The target is the disulfide oxidoreductase YuzD from Bacillales.

Target sequence: MKQKASLLVIGRHAPCPSCVSSPSSVETHEWLNAAISRKFPDQPFESQYIDVDNQMELEEDIQAYVQAVLNDDYFYPLVVLNNTIVAEGVPRLKPIIKAFEDIGYVPQTDLRS

Starting binder sequence: QSAAEILKEILEKMYEEAEAAGDPFRIIEIRYYLRIYNRLVQARKSSDYEEIIKFILEQFADDLDDEELRALEEALAQQ

Structure prediction before any mutation:
Amino acid sequence: MKQKASLLVIGRHAPCPSCVSSPSSVETHEWLNAAISRKFPDQPFESQYIDVDNQMELEEDIQAYVQAVLNDDYFYPLVVLNNTIVAEGVPRLKPIIKAFEDIGYVPQTDLRS
Amino acid sequence: QSAAEILKEILEKMYEEAEAAGDPFRIIEIRYYLRIYNRLVQARKSSDYEEIIKFILEQFADDLDDEELRALEEALAQQ
Repeated sequence: MKQKASLLVIGRHAPCPSCVSSPSSVETHEWLNAAISRKFPDQPFESQYIDVDNQMELEEDIQAYVQAVLNDDYFYPLVVLNNTIVAEGVPRLKPIIKAFEDIGYVPQTDLRS
Repeated sequence: QSAAEILKEILEKMYEEAEAAGDPFRIIEIRYYLRIYNRLVQARKSSDYEEIIKFILEQFADDLDDEELRALEEALAQQ
């Protein structure tokens, strides 16, 4: 009954101008991968980073998100989980963890409380 | 002791513990917070300073013990 998670992070070189001293989109993607992996041990997920200024062949649904970022419809980095936008701009970890739980991922044992 | 100094000590302790435990995902996570912290030191704007510390706390507050969390919150309130 669990869905396999497919995490997509769409970003650019330049930091978001409205972000508080934010890391790059690439650094944010790496951070999300590490934080999610620690929270959900032995529960693999797919993860992909797309740079809107340096992409090659993309599937149609991914291209739609890239075009939306290029059109300034969303702040970057744009974070998509299973075709649902879960963050735009500087992500907060708790909502993203909740989104993984909602599709069936089980948080690590330190959640006994 | 400033909130920034307390945060730096906490992050360095967490990094050392992650290295000792051989936890590569934890190391990557803490490096991200250290990169944000280093930008804080360079920013020199007081409003950005407090917001950056609060952002970092939101991301790893569950990893702090009660004394560390209280010390940071008290230091932030005294700015």

All structures and changes in binding described here are predictions, not measurements.

## Trial 1: positions 23, 29 and 32

Modeling suggests that with Asp23Trp/Glu29Gln/Tyr32Val the binder loses much of its affinity, and no reliable complex emerges. In the starting design, which remains the reference, Asp23 and Glu29 form salt bridges with target Arg38, while Tyr32 lies against target Pro23, Glu27, Thr28 and Trp31. Removing the charges and the ring together may leave too little anchorage.

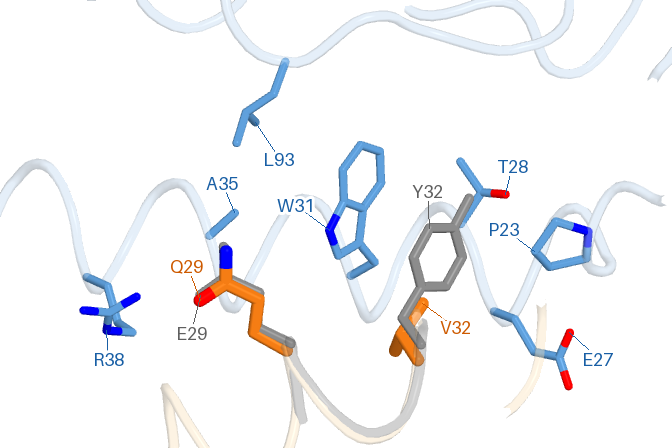
Tyr32Val and Glu29Gln overlaid on the earlier pose near target Trp31 and Arg38, with old side chains gray, new ones orange and target residues blue. Throughout, dashed lines are the polar contacts of just the one model drawn; the text counts only contacts that most of the models share.

## Trial 2: position 14

The predicted outcome of Met14Val is a gain in binding, and this variant becomes the reference. Neither side chain, in helix 1, touches the target consistently, so the contacts do not explain the gain.

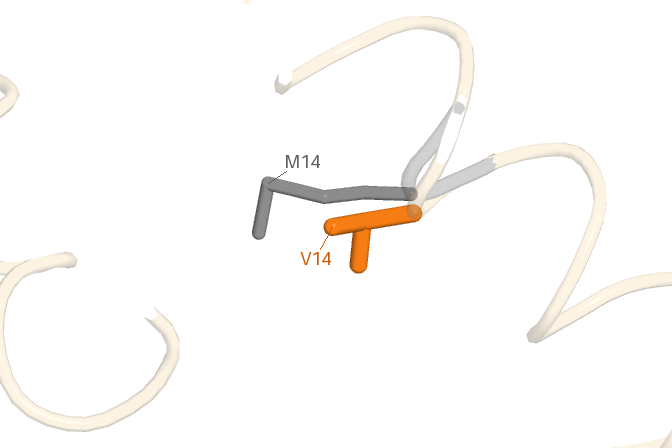
Met14Val, with no target residue close enough to draw.

## Trial 3: positions 55 and 58

With Phe55Tyr/Glu58Asp, predicted binding comes out much stronger, and both mutations are kept. In helix 3, Tyr55 preserves the ring's contact with target Val90 and Arg92 and adds a hydrogen bond to the backbone of target Pro91. The shorter Asp58 retains a salt bridge with target Arg92 and also pairs with Lys94. Either addition could account for the gain.

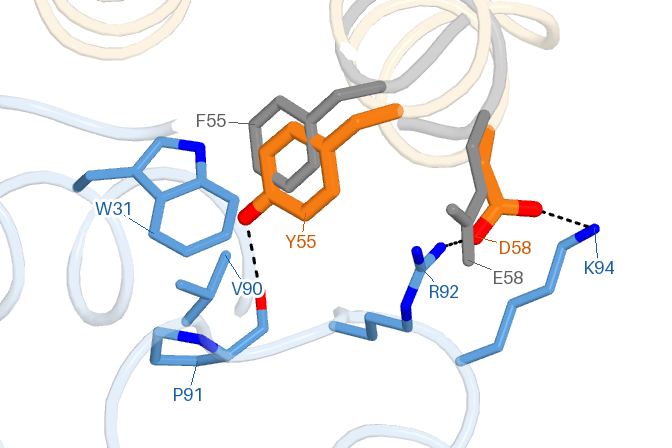
Phe55Tyr and Glu58Asp beside target Val90, Pro91, Arg92 and Lys94.

## Trial 4: position 32

Tyr32Phe, when placed in the reference, shifts predicted binding unfavorably and is dropped. The ring, in helix 2, keeps its neighbors, but without the hydroxyl it cannot hydrogen-bond to target Thr28. That bond is the likely cost.

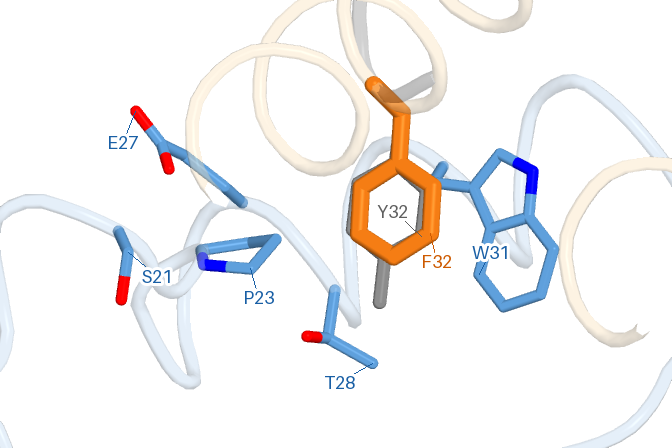
Tyr32Phe among target Pro23, Glu27, Thr28 and Trp31.

## Trial 5: positions 25, 32 and 59

For Phe25Asp/Tyr32Phe/Gln59Asn, predicted binding moves sharply downward. Phe25 covers target Ala34, Ser37 and Arg38, whereas Asp25 reaches only Ala34, and Phe32 loses touch with target Thr28. Asn59 preserves the glutamine's contacts, including a hydrogen bond to the backbone of target Leu93. The missing ring at 25 may therefore explain why the loss exceeds that of Tyr32Phe alone.

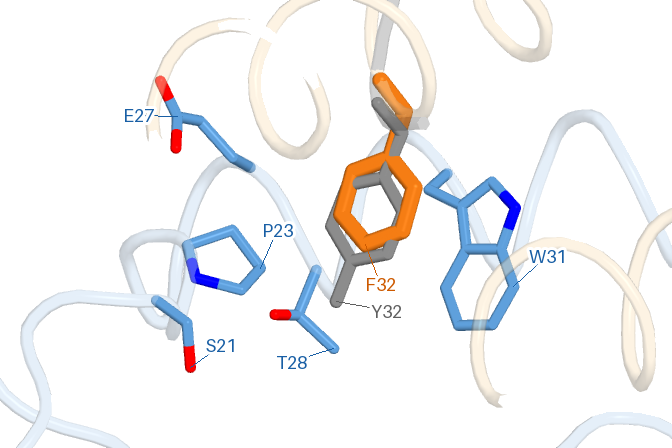
Tyr32Phe near target Pro23, Glu27, Thr28 and Trp31.

## Trial 6: positions 29 and 32

Following Glu29Met/Tyr32Phe, the target is expected to be bound less well than by the reference. Met29 gives up the salt bridge with target Arg38 but adds Ala34 to its contacts with target Trp31 and Ala35. Phe32 again lacks the hydrogen bond to target Thr28, so the methionine need not be at fault.

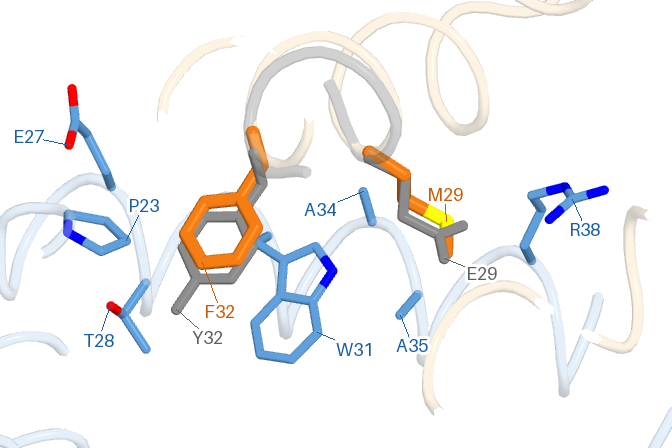
Tyr32Phe and Glu29Met with target Thr28, Trp31, Ala34, Ala35 and Arg38.

## Trial 7: positions 26, 29 and 61

Modeling suggests that with Arg26Met/Glu29Met/Ala61Glu the binder gains affinity, and all three mutations enter the reference. Met26 rests against target Arg38 as the arginine did, but without a repelling positive charge. Met29 fits the nonpolar patch of target Trp31, Ala34 and Ala35, and Glu61 forms a salt bridge with target Lys94 where alanine made no steady contact. Elsewhere, binder Asp23 regains its pairing with target Arg38, while Arg35 and Gln42 hydrogen-bond to the loop carrying target Ser21 and Ser22. No single mutation can be credited.

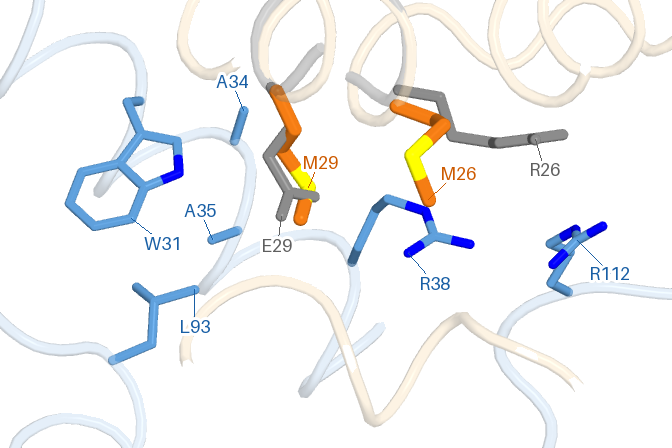
Glu29Met and Arg26Met beside target Trp31, Ala34, Ala35 and Arg38.

## Trial 8: positions 13, 39 and 55

The predicted outcome of Lys13Glu/Arg39Asn/Tyr55Glu is a large loss of binding. Glu13 removes a like charge near target Arg112, but Asn39 no longer reaches target Ser22. Glu55 only grazes target Arg92, abandoning the tyrosine's contact with Val90 and its bond to the Pro91 backbone. Binder Arg35, Gln42 and Gln59 also lose hydrogen bonds. An opposite charge seems a poor substitute for a ring beside target Arg92, though the effect is not isolated.

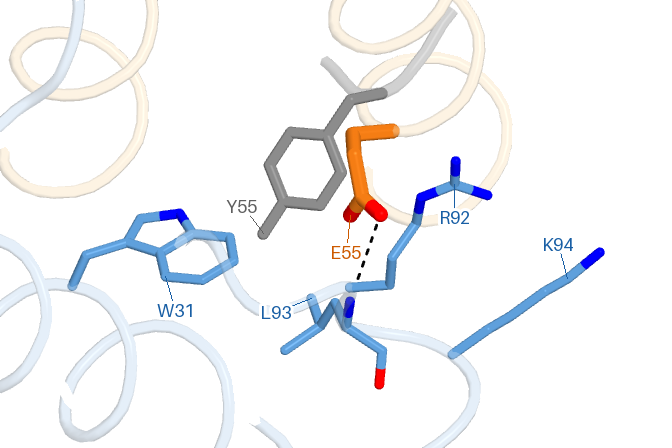
Tyr55Glu near target Arg92, with the old binder laid onto the new pose.

## Trial 9: position 63

With Asp63Lys, predicted binding comes out weaker than for the reference. Asp63, in helix 3, pairs with target Arg38. Lysine finds a new partner in target Asp110 but brings a positive charge close to Arg38, and binder Asp58 loses its bridge to target Lys94. Repulsion near the arginine probably helps outweigh the new pairing.

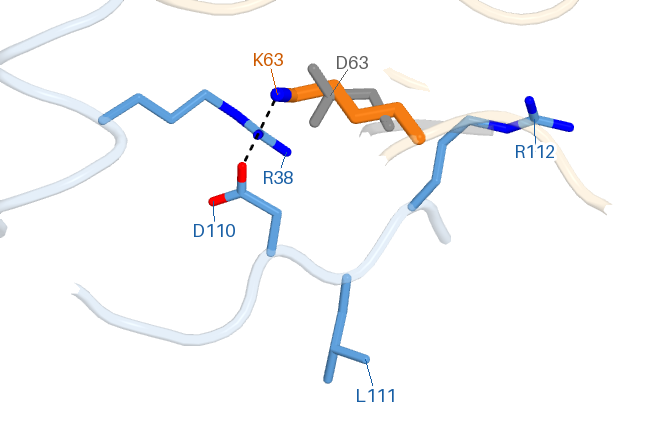
Asp63Lys with target Arg38, Asp110 and Arg112.

## Trial 10: positions 28 and 33

Ile28Thr/Tyr33Arg, when placed in the reference, shifts predicted binding far in the unfavorable direction, leaving no dependable model of the complex. Ile28 normally meets target Ala34, and Tyr33 both leans on and hydrogen-bonds to target Trp31. A smaller polar residue and a flexible cation may suit these largely nonpolar partners poorly.

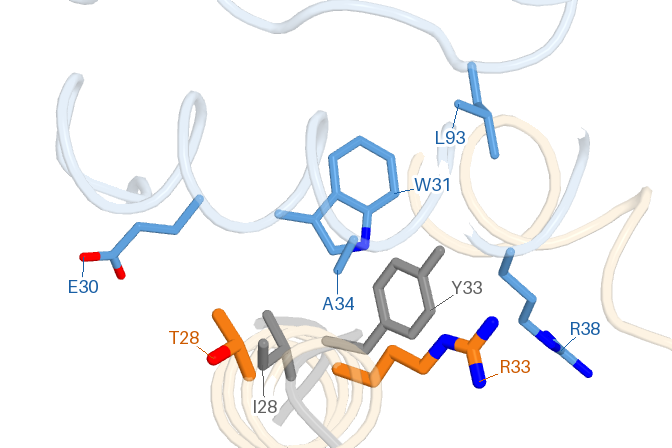
Tyr33Arg and Ile28Thr near target Trp31 and Ala34.

## Trial 11: position 61

For Glu61Gly, predicted binding shows no real movement, and the reference keeps Glu61. Glycine forfeits the salt bridge with target Lys94, which evidently matters little, perhaps because binder Asp58 also pairs with that lysine. The gain in trial 7 thus more likely comes from one or both methionines.

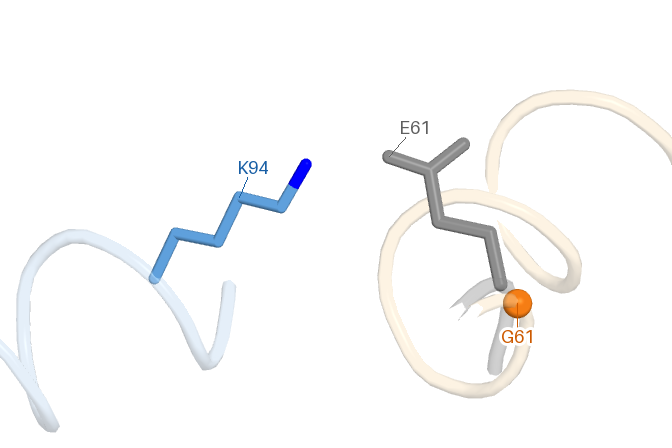
Glu61Gly beside target Lys94.

## Trial 12: positions 33 and 62

Following Tyr33Leu/Asp62Glu, the target is expected to be bound far less well. The longer Glu62 turns a marginal contact with target Lys39 into a salt bridge. Leu33, however, loses hold of target Trp31, and neighboring Tyr32 loses its hydrogen bond to target Thr28. Hydrophobicity alone appears insufficient at position 33.

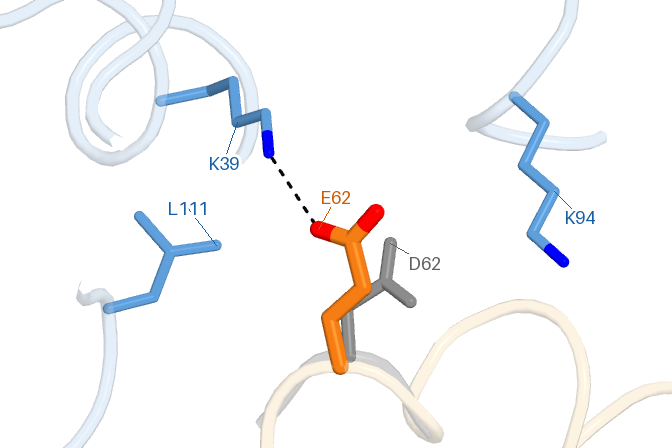
Asp62Glu with target Lys39 and Lys94.

## Trial 13: positions 23, 32 and 62

Modeling suggests that with Asp23Met/Tyr32Phe/Asp62Asn the binder loses much of its affinity, with no trustworthy bound arrangement. Beyond the Tyr32 hydroxyl, it lacks the loop aspartate that pairs with target Arg38. Since Asp62 only brushes target Lys39 and Lys94, Asp23Met is the likelier source of the extra loss.

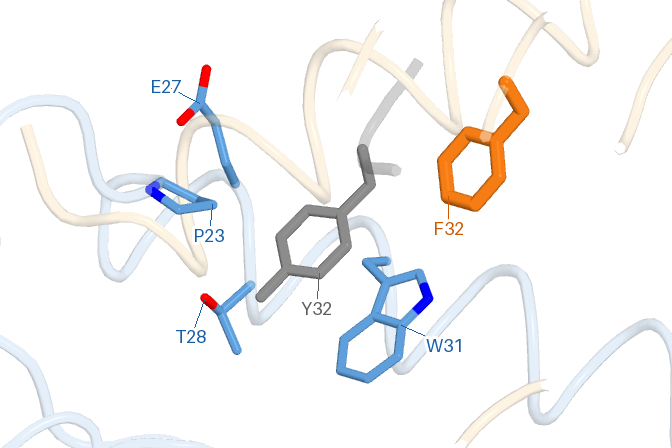
Tyr32Phe overlaid on the earlier pose near target Thr28 and Trp31.

## Trial 14: positions 32 and 33

The predicted outcome of Tyr32Phe/Tyr33Trp is a large loss of binding, greater than Tyr32Phe caused in an earlier reference. Trp33 touches target Pro23 and Trp31 but lacks the tyrosine's hydrogen bond to Trp31, and Phe32 parts from target Thr28. Binder Arg39 gains polar contacts while Arg35 and Gln42 lose some. Extra aromatic surface apparently cannot replace the hydroxyls.

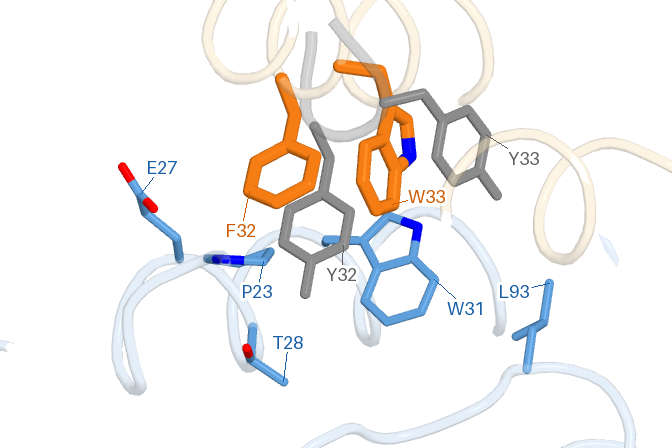
Tyr32Phe and Tyr33Trp with target Pro23, Thr28 and Trp31.

## Trial 15: positions 29 and 36

With Met29Ala/Ile36Val, predicted binding comes out weaker. Val36 still meets target Pro23, but Ala29 leaves target Ala34 and Ala35 and hardly reaches Trp31. The links from binder Asp23 to target Arg38 and from Tyr32 to target Thr28 also disappear. Underfilling the nonpolar patch may loosen the contacts around it.

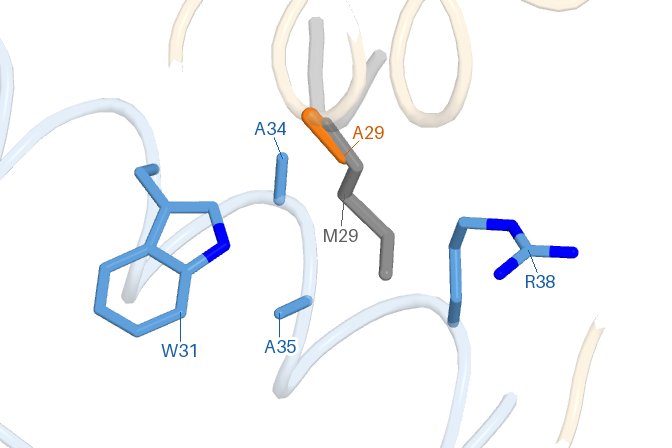
Met29Ala facing target Trp31, Ala34 and Ala35.

## Trial 16: positions 25 and 32

Phe25Asn/Tyr32Ile, when placed in the reference, lowers predicted binding greatly. Asn25 keeps target Ala34 and Arg38 but not Ser37. Ile32 loses target Pro23 and Thr28 and meets Glu30 instead, as the binder settles into a different position. One or both rings may be needed to hold helix 2 in register.

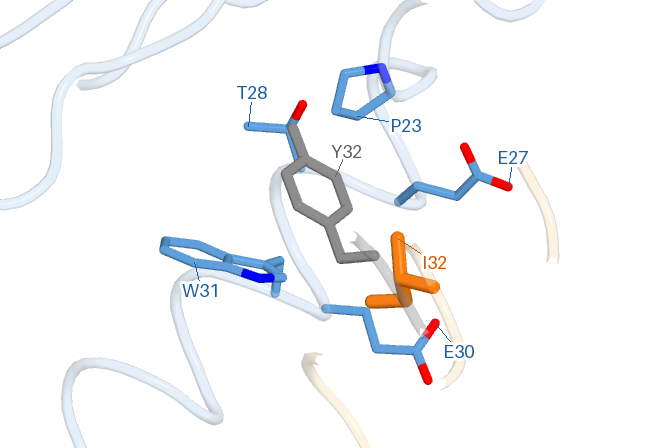
Tyr32Ile among target Pro23, Glu27, Thr28, Glu30 and Trp31.

## Trial 17: positions 17, 25 and 32

For Glu17Asn/Phe25Pro/Tyr32Phe, predicted binding moves downward. Asn17 loses the salt bridge with target Arg112, Pro25 keeps target Ala34 and Arg38 but not Ser37, and Phe32 lacks the bond to target Thr28. The loss is milder than in the variants carrying Asp25 or Asn25, possibly because proline is nonpolar and suits the start of a helix.

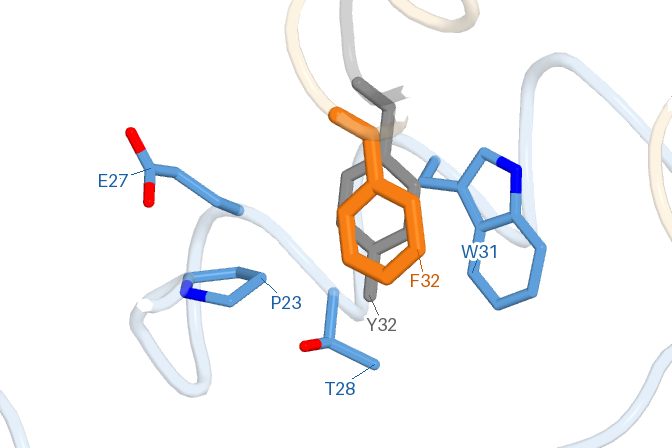
Tyr32Phe beside target Pro23, Glu27, Thr28 and Trp31.

## The final design

The best design is that of trial 7, carrying Met14Val/Arg26Met/Glu29Met/Phe55Tyr/Glu58Asp/Ala61Glu. It is predicted to bind far more strongly than the starting design.

Final binder sequence: QSAAEILKEILEKVYEEAEAAGDPFMIIMIRYYLRIYNRLVQARKSSDYEEIIKYILDQFEDDLDDEELRALEEALAQQ

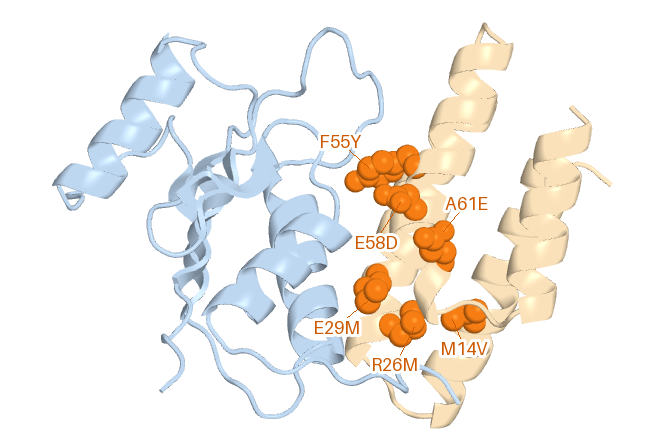
The final complex, with the target pale blue, the binder pale orange and side chains that differ from the start as orange spheres.

The predictions favor an interface carried by helices 2 and 3. In helix 2, they favor tyrosines at 32 and 33, which combine ring contact with hydrogen bonds to target Thr28 and Trp31, and sizable nonpolar side chains at 25, 28 and 29 around target Ala34. In helix 3, they favor Tyr55 together with Asp58, facing the target stretch from Val90 to Lys94. Target Arg38 appears best served by acidic residues at 23 and 63 and an uncharged one at 26, whereas the salt bridge from position 61 seems dispensable.

The changes to avoid, on these predictions, are removing the hydroxyl at 32, shrinking the nonpolar side chains and placing positive charge near target Arg38. Replacing Tyr33 or Tyr55 also looks costly, although both are only ever replaced alongside other mutations.